User: The target, a putative restriction endonuclease domain-containing protein from Cyanophyceae, is MTALTGKYTLSQYFEQEIQSQTRHEYLDGKIIAMTGGTPTHNRIISNLLVALYTGLKNQPYAVFVTDQRLWIPERQIATYPDIMVMPEPLTYQEGRKDTLINPVLIAEVLSASTANYDREEKFAAYRTIATFQEYLLISQEKCYIEHFQKEGERWLFTAYESDRIIHLNSLGIQIVIADVYHKIIFENN

The starting minibinder is MDYRIEAFEDADDPYTLIIFVYDAETGELVLALRVNFHVPADKFRDAEYVFDPDTKTVTIYFDFKN

In silico complex, binder last:
């Protein structure tokens, strides 16, 4: 039985993905190749990893960057967020040991090429995850971070345009924005 | 110190919110923001806005149910 043109099953995706040298997202039947980040993108991820890991090292949370697959069953999406914080013990997609389902925090480093509609669809998918409490959108073009934080049935949005402290209340830690942008030189220089 | 906050959807970009913060006593414009969000700006129409003058931060409380 040949799969329909342009639509793959989840099993076909995982079979292909475990053999692949490069990462792909699964978007409800479509398989989309991921591109690598710029040096600035990757350095921001490294800075944020250090801040999160250091702040969380004595708490039951694990921090993952770039290569950890997330499954979102409500939207039939498999994706690789730039940074995720997961509660310990880890919760896996049924039948797998390489795919997680329950992030508390997701952070993404924005690219100039990503359309707002595509980012909106991603955030909507993340909001279907019951554990999801914190969302960070980090500019690589200027000192600018958007923070969405779940508060009951509502969300708290804060935009940070300068060096300040972000309180990740669901995790009980703080992030210093200057640390996130440490040694980052913006492209307009 | 009291502040008055006005927020407007951008007529030409459904994902952009324009926020003005005024000193309620003098009417002076204290902060002007033009923010492109990753949600449609109309989700903020009935939002609660809180200004922190020490950090120059506008915090928005909103609901995705509509």
């Amino acid at each position: 039985m040949t799969a329909l043109t342009g639509k793959y099953t989840l099993s076909q995706y995982f079979e292909q993905e475990i053999q692949s040298q490069t990462r792909h997202e699964y978007l409800d039947g479509k398989i989309i190749a991921m591109t690598g980040g710029t040096p600035t993108h990757n350095r921001i991820i490294s800075n944020l990893l250090v801040a999160l890991y250091t702040g969380l090292k004595n708490q039951p949370y694990a921090v993952f960057v770039t290569d950890q697959r997330l499954w979102i069953p409500e939207r039939q999406i498999a994706t690789y967020p730039d940074i995720m914080v997961m509660p310990e013990p880890l919760t896996y997609q049924e039948g797998r040991k390489d795919t997680l389902i329950n992030p508390v925090l997701i952070a993404e480093v924005l690219s100039a090429s990503t359309a707002n509609y595509d980012r909106e669809e991603k955030f909507a998918a993340y909001r279907t995850i019951a554990t999801f409490q914190e969302y960070l959108l980090i500019s690589q073009e200027k000192c600018y971070i958007e923070h969405f934080q779940k508060e009951g049935e509502r969300w708290l949005f804060t935009a940070y345009e300068s060096d300040r402290i972000i309180h990740l209340n669901s995790l009980g830690i703080q992030i210093v924005i200057a640390d996130v942008y440490h040694k980052i030189i913006f492209e307009n220089n | 110190m009291d502040y008055r906050i006005e927020a407007f959807e951008d007529a030409d970009d459904p994902y952009t919110l324009i926020i003005f913060v005024y000193d309620a006593e003098t009417g002076e414009l204290v902060l002007a923001l033009r923010v492109n969000f990753h949600v449609p700006a109309d989700k903020f129409r009935d939002a609660e806005y809180v200004f922190d003058p020490d950090t120059k931060t506008v915090t928005i409380y909103f609901d995705f149910k509509n």

What is the site like?

Reply: The target offers helical residues, including Asn116, Glu120, Phe123 and Arg127, and strand residues, including Glu146, Phe148 and Arg154 through Ala159. All complexes here are modelled, so every outcome is a prediction rather than a measurement. Residues numbered above 100 are the target's, the rest the binder's.

User: Does serine in place of His38 push predicted affinity up or down?

Reply: Up, by a large margin. The starting binder has no reliable pose, whereas this design settles with loop residue Ser38 against the target's Arg119. Perhaps the smaller side chain fits better. This becomes the parent sequence.

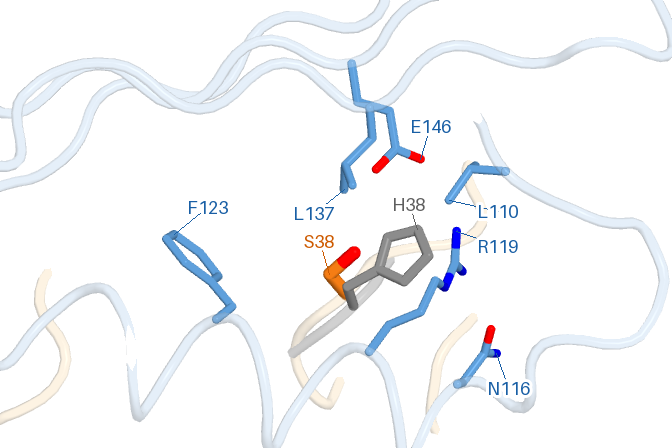
Serine in place of His38 near Arg119 and Glu146, with the old side chain gray, the new one orange and target residues blue. Only one of the repeated predictions is pictured each time, with dashes for its possible hydrogen bonds; the text counts only contacts that most of the models share.

User: Is leucine in place of Phe64 predicted to improve on the parent sequence?

Reply: No, it is a step backward. Both loop residues touch the target's Phe123, Arg127 and Trp155, but a flat ring may suit those aromatics and the arginine better. Phe64 stays.

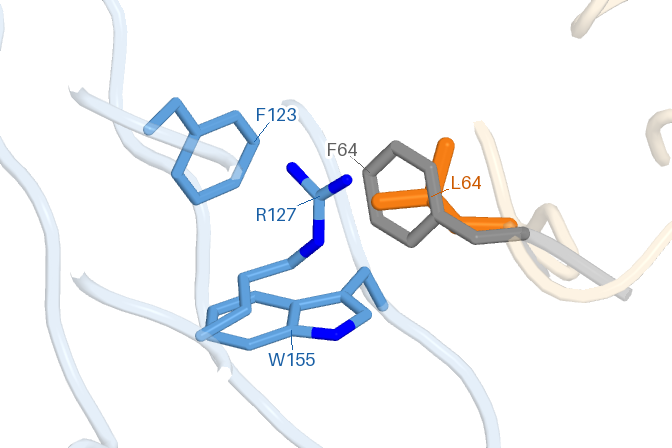
Leucine in place of Phe64, with Phe123, Arg127 and Trp155.

User: Do isoleucine in place of Val35 and glutamate in place of Thr59 impair binding?

Reply: No, predicted binding improves, and both carry forward. On one strand, Ile35 keeps valine's contacts with the target's Phe157 and Ala159, offering more nonpolar surface. On another, Glu59 still rests on Leu156 but loses threonine's hydrogen bond to Thr158. Neither edit can be credited alone.

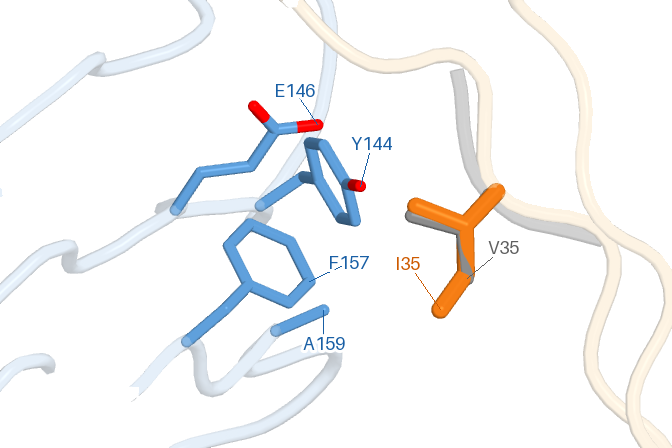
Isoleucine in place of Val35, with Phe157 and Ala159.

User: Characterise the effect of histidine in place of Tyr15.

Reply: Unfavourable: modelled binding suffers. In this loop, histidine still touches the target's Asn116 and hydrogen-bonds to Glu120, but no longer lies against Glu120. The larger ring's coverage seems to matter, so Tyr15 stays.

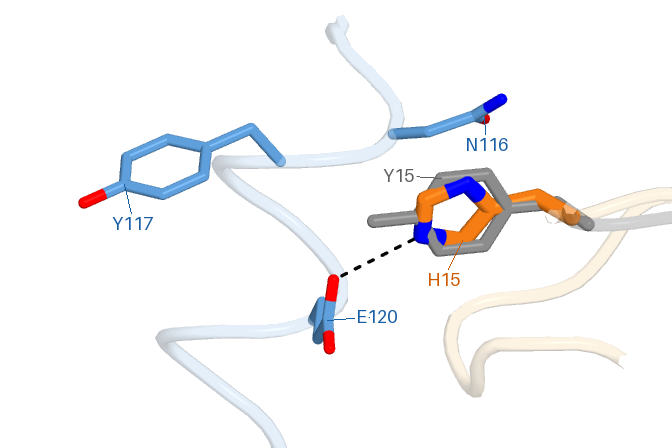
Histidine in place of Tyr15, with Asn116 and Glu120.

User: What happens to affinity with arginine in place of Phe37 and valine in place of Phe64?

Reply: Predicted affinity holds about steady. Loop residue 37 trades contact with the target's Phe157 for a salt bridge to Glu120. Val64 keeps only Arg127, and Tyr15 lets go of Glu120. Gains and losses may cancel, and neither edit is kept.

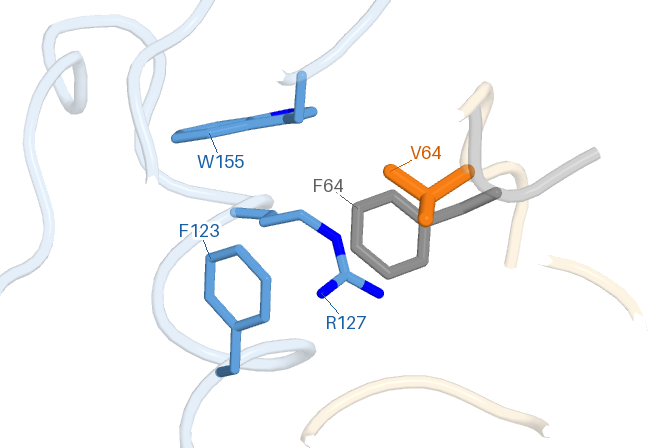
Valine in place of Phe64, with Phe123, Arg127 and Trp155.

User: Say whether methionine in place of Phe37 hurts or helps.

Reply: It helps in the prediction and joins the parent sequence. Met37 retains contact with the target's Phe157 and adds a backbone hydrogen bond to Asn116. Neighbouring Ser38 now touches Leu137 and hydrogen-bonds to Glu146 through both backbone and side chain. A flexible side chain may let the loop seat better.

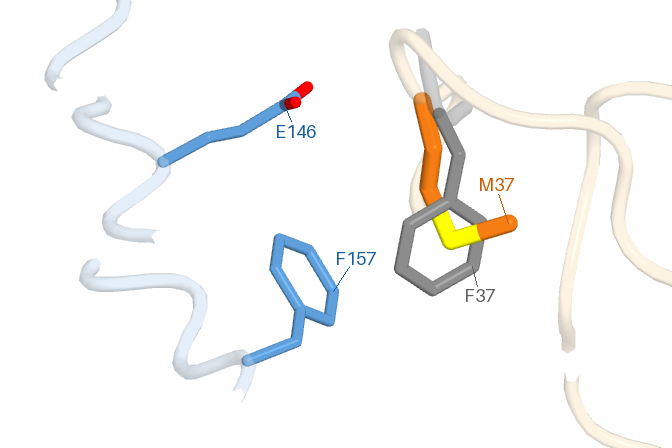
Methionine in place of Phe37, with Glu146 and Phe157.

User: Does threonine in place of Asp46 move affinity up or down?

Reply: Down, as modelled, so Asp46 stays. Neither loop residue contacts the target consistently, yet Met37 loses its bond to Asn116 and Phe44 leaves Phe157. The effect is presumably indirect, perhaps through loop shape.

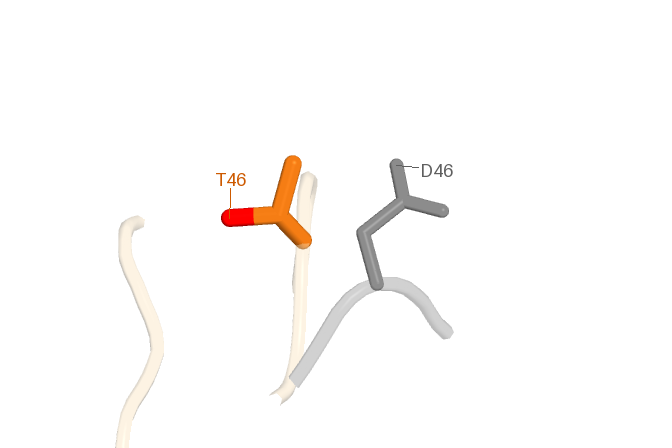
Threonine in place of Asp46, with no target residue close enough to draw.

User: Is glycine in place of Asn36 a predicted improvement?

Reply: No, a step backward. This strand position swaps hydrogen bonds to the target's Asn116 and Arg119 for a backbone bond to Tyr144, and residues 35, 37 and 38 each lose a contact. Glycine may loosen the segment. Asn36 stays.

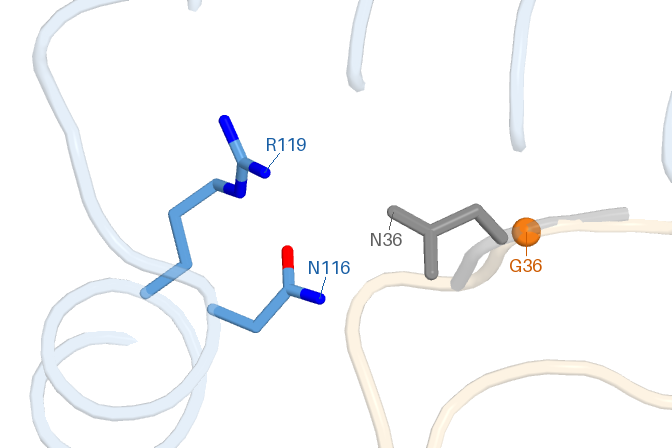
Glycine in place of Asn36, with Asn116 and Arg119.

User: Do glutamate in place of Val39 and methionine in place of Tyr61 impair binding?

Reply: Yes, predicted binding is badly impaired, and both are dropped. Loop residue Val39 sits against the target's Phe123 and Phe148. Glutamate gives that up, pairing with Arg127 but approaching the like-charged Glu120. Strand residue Met61 keeps Leu156 but loses the backbone bond to Arg154, and Ser38 releases Glu146. Either edit could be responsible.

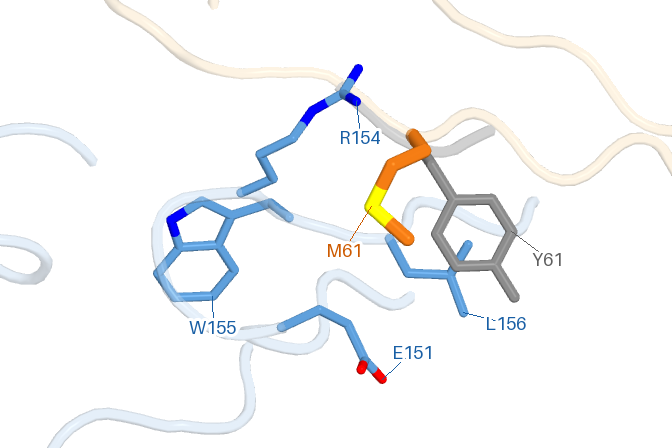
Methionine in place of Tyr61, with Glu151, Arg154 and Leu156.

User: Characterise phenylalanine in place of Met37 together with tyrosine in place of Phe44.

Reply: Strongly unfavourable: computed binding suffers, and neither is kept. Both loop positions lose the target's Phe157, and Ser38 loses Glu146. The reversal at 37 undoes an earlier gain, while the added hydroxyl's share is unclear.

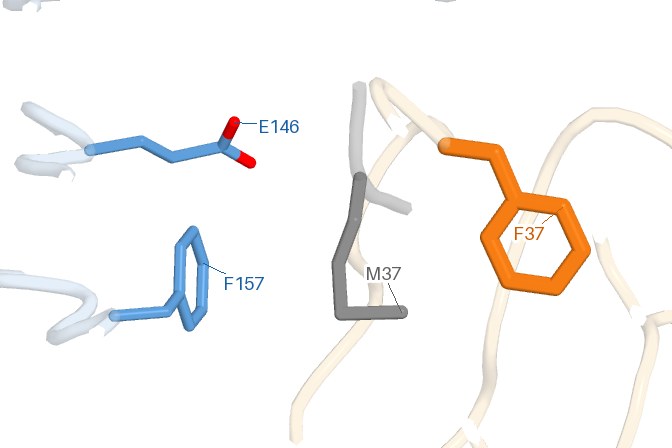
Phenylalanine in place of Met37, with Glu146 and Phe157.

User: What happens with lysine in place of Tyr15 and histidine in place of Tyr61?

Reply: Predicted affinity falls sharply, so both tyrosines stay. Lys15 only grazes the target's Asn116 and, despite its positive charge, misses Glu120. His61 keeps Leu156 but exchanges the backbone bond to Arg154 for a hydrogen bond to Glu151. Met37 also loses its contacts. The two edits' costs cannot be separated.

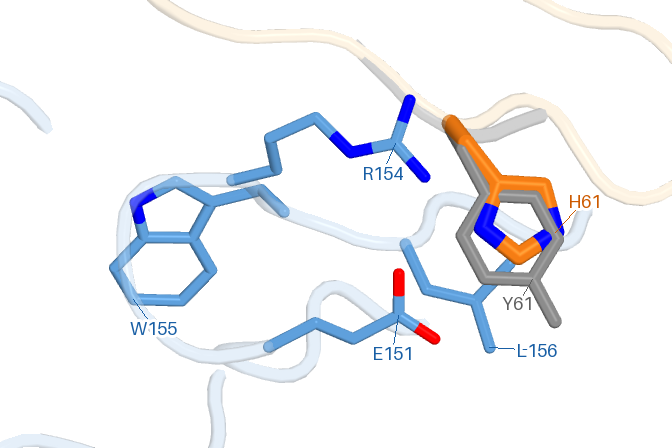
Histidine in place of Tyr61, with Glu151, Arg154 and Leu156.

User: Do phenylalanine in place of Tyr15 and alanine in place of Pro40 hurt or help?

Reply: Neither, by prediction, and the parent sequence stands. Phe15 loses the hydrogen bond to the target's Glu120 but covers Asn116, Tyr117 and Glu120. Loop residue Ala40 replaces proline's packing on Glu120 with a backbone hydrogen bond, and Lys43 gains a salt bridge there. Tyrosine's hydroxyl may be dispensable, or these gains may compensate.

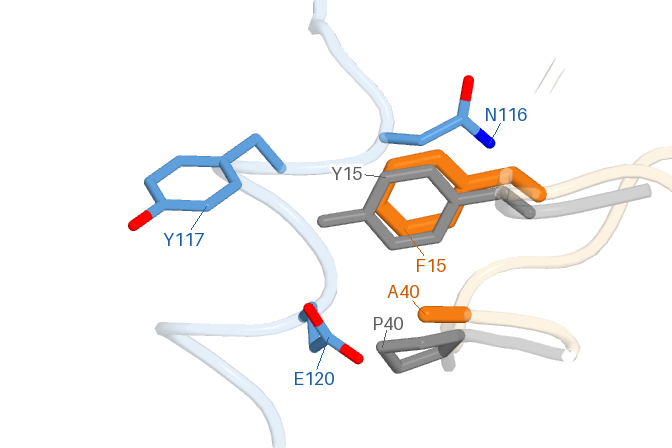
Phenylalanine in place of Tyr15 and alanine in place of Pro40, with Asn116, Tyr117 and Glu120.

User: Do asparagine in place of Ser38 and leucine in place of Phe62 send affinity up or down?

Reply: Far down in the prediction, and both are discarded. Asn38 keeps the bonds to the target's Glu146 but shifts from Leu137 to Leu110. Strand residue Leu62 retains Phe148 and backbone pairing with Trp155, but stops packing against Trp155 and Phe157. Lost aromatic contact is a plausible cause, though crowding at 38 could contribute.

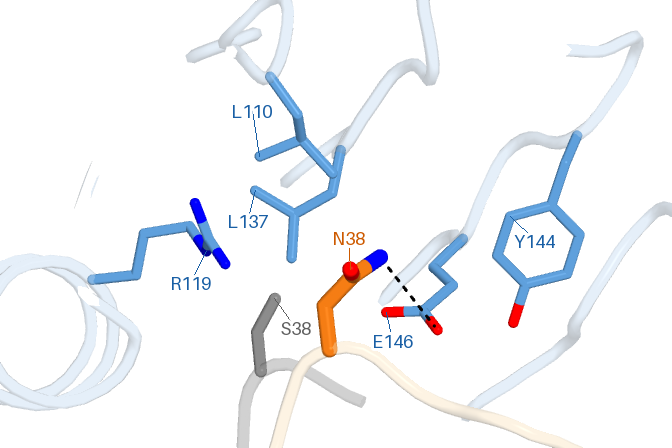
Asparagine in place of Ser38, with Leu110, Leu137 and Glu146.

User: Is glutamine in place of Glu59 predicted to be an improvement?

Reply: No, it is roughly equal. Both rest on the target's Leu156, suggesting that the charge matters little. Glu59 stays.

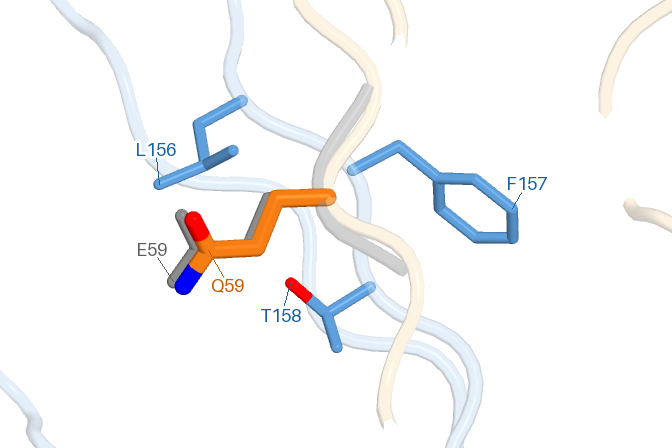
Glutamine in place of Glu59, with Leu156.

User: Do histidine in place of Tyr15 and tyrosine in place of Glu48 impair binding?

Reply: Yes, modelled binding is severely impaired, and neither is kept. His15 touches the target's Asn116 but loses Glu120 entirely, echoing its earlier setback. Strand residue 48 only brushes Arg154 either way, though tyrosine removes a complementary charge. Asn36 and Met37 also lose their bonds to Asn116.

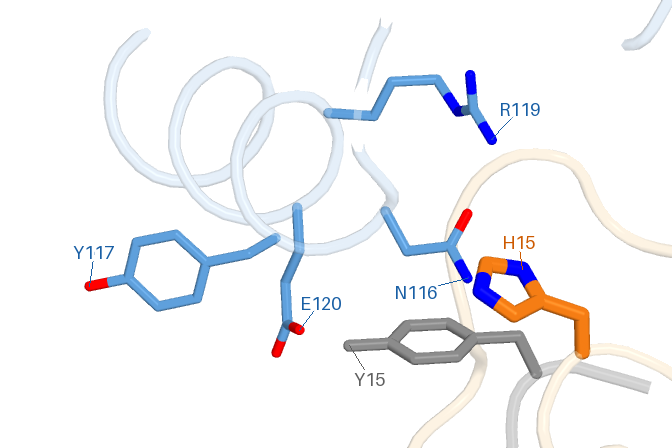
Histidine in place of Tyr15, with Asn116 and Glu120.

User: Characterise tyrosine in place of Pro40 with histidine in place of Asp63.

Reply: Strongly unfavourable: predicted binding suffers, and both are dropped. Tyr40 hardly meets the target's Glu120, where proline sits snugly. Loop residue His63 still touches Arg154 but lacks aspartate's negative charge. Asn36 and Met37 again release Asn116, and neither edit is isolated as the cause.

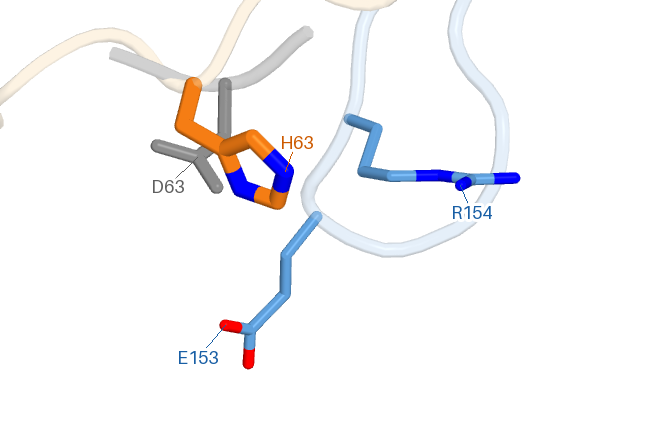
Histidine in place of Asp63, with Glu153 and Arg154.

User: What happens with isoleucine in place of Val39 and arginine in place of Pro40?

Reply: Predicted affinity rises, and both are kept. Ile39 brings a larger nonpolar group to the target's Phe123 and Phe148. Arg40 still lies against Glu120 and adds a backbone hydrogen bond, which proline cannot donate. The pair gains even though Asn36 and Met37 lose their bonds to Asn116.

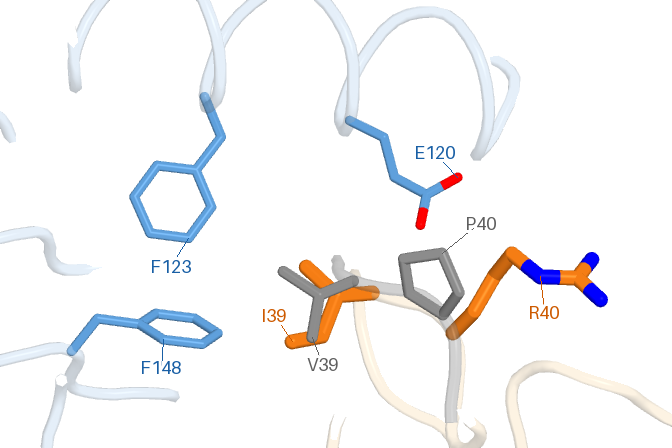
Isoleucine in place of Val39 and arginine in place of Pro40, with Glu120, Phe123 and Phe148.

User: Which design is best overall?

Reply: That last one, carrying Ile35, Met37, Ser38, Ile39, Arg40 and Glu59. It has a confidently modelled interface and is predicted to bind far better than the start: MDYRIEAFEDADDPYTLIIFVYDAETGELVLALRINMSIRADKFRDAEYVFDPDTKTVEIYFDFKN

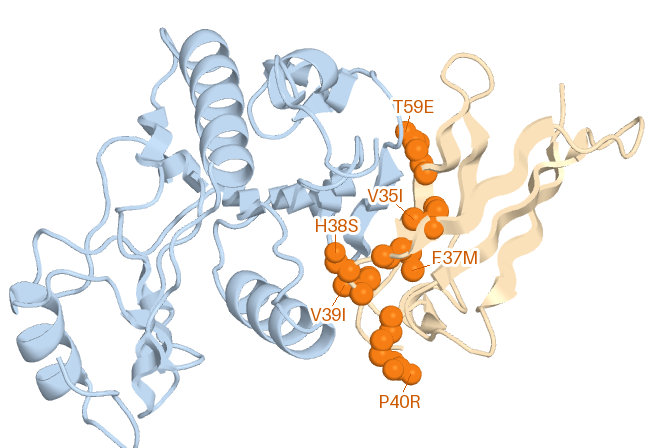
The final complex, with the target pale blue, the binder pale orange and changed side chains as orange spheres.

User: What does this target want from a binder?

Reply: The predictions favor nonpolar coverage of its aromatic residues. That means phenylalanines at binder positions 62 and 64 against Phe148, Trp155 and Phe123, a branched hydrophobe at 39, and Met37 and Phe44 on Phe157, with Ile35 beside them on Tyr144 and Ala159. Binder residues 60 and 62 pair their backbones with the target's strand, while Tyr61 covers Arg154 and Leu156.

At the polar edge, they favor a small serine at 38 bonding to Glu146, a six-membered aromatic ring at 15 over Asn116 and Glu120, and Arg40 offering its backbone to Glu120. Glu48 forms a salt bridge with Arg154, and position 59 accepts glutamate or glutamine.

They disfavor histidine at 15 or 38, phenylalanine at 37, leucine at 64, glycine at 36 and threonine at 46. A negative charge at 39, a smaller side chain at 62 and replacing Tyr61 also look risky, though those edits appear only in pairs.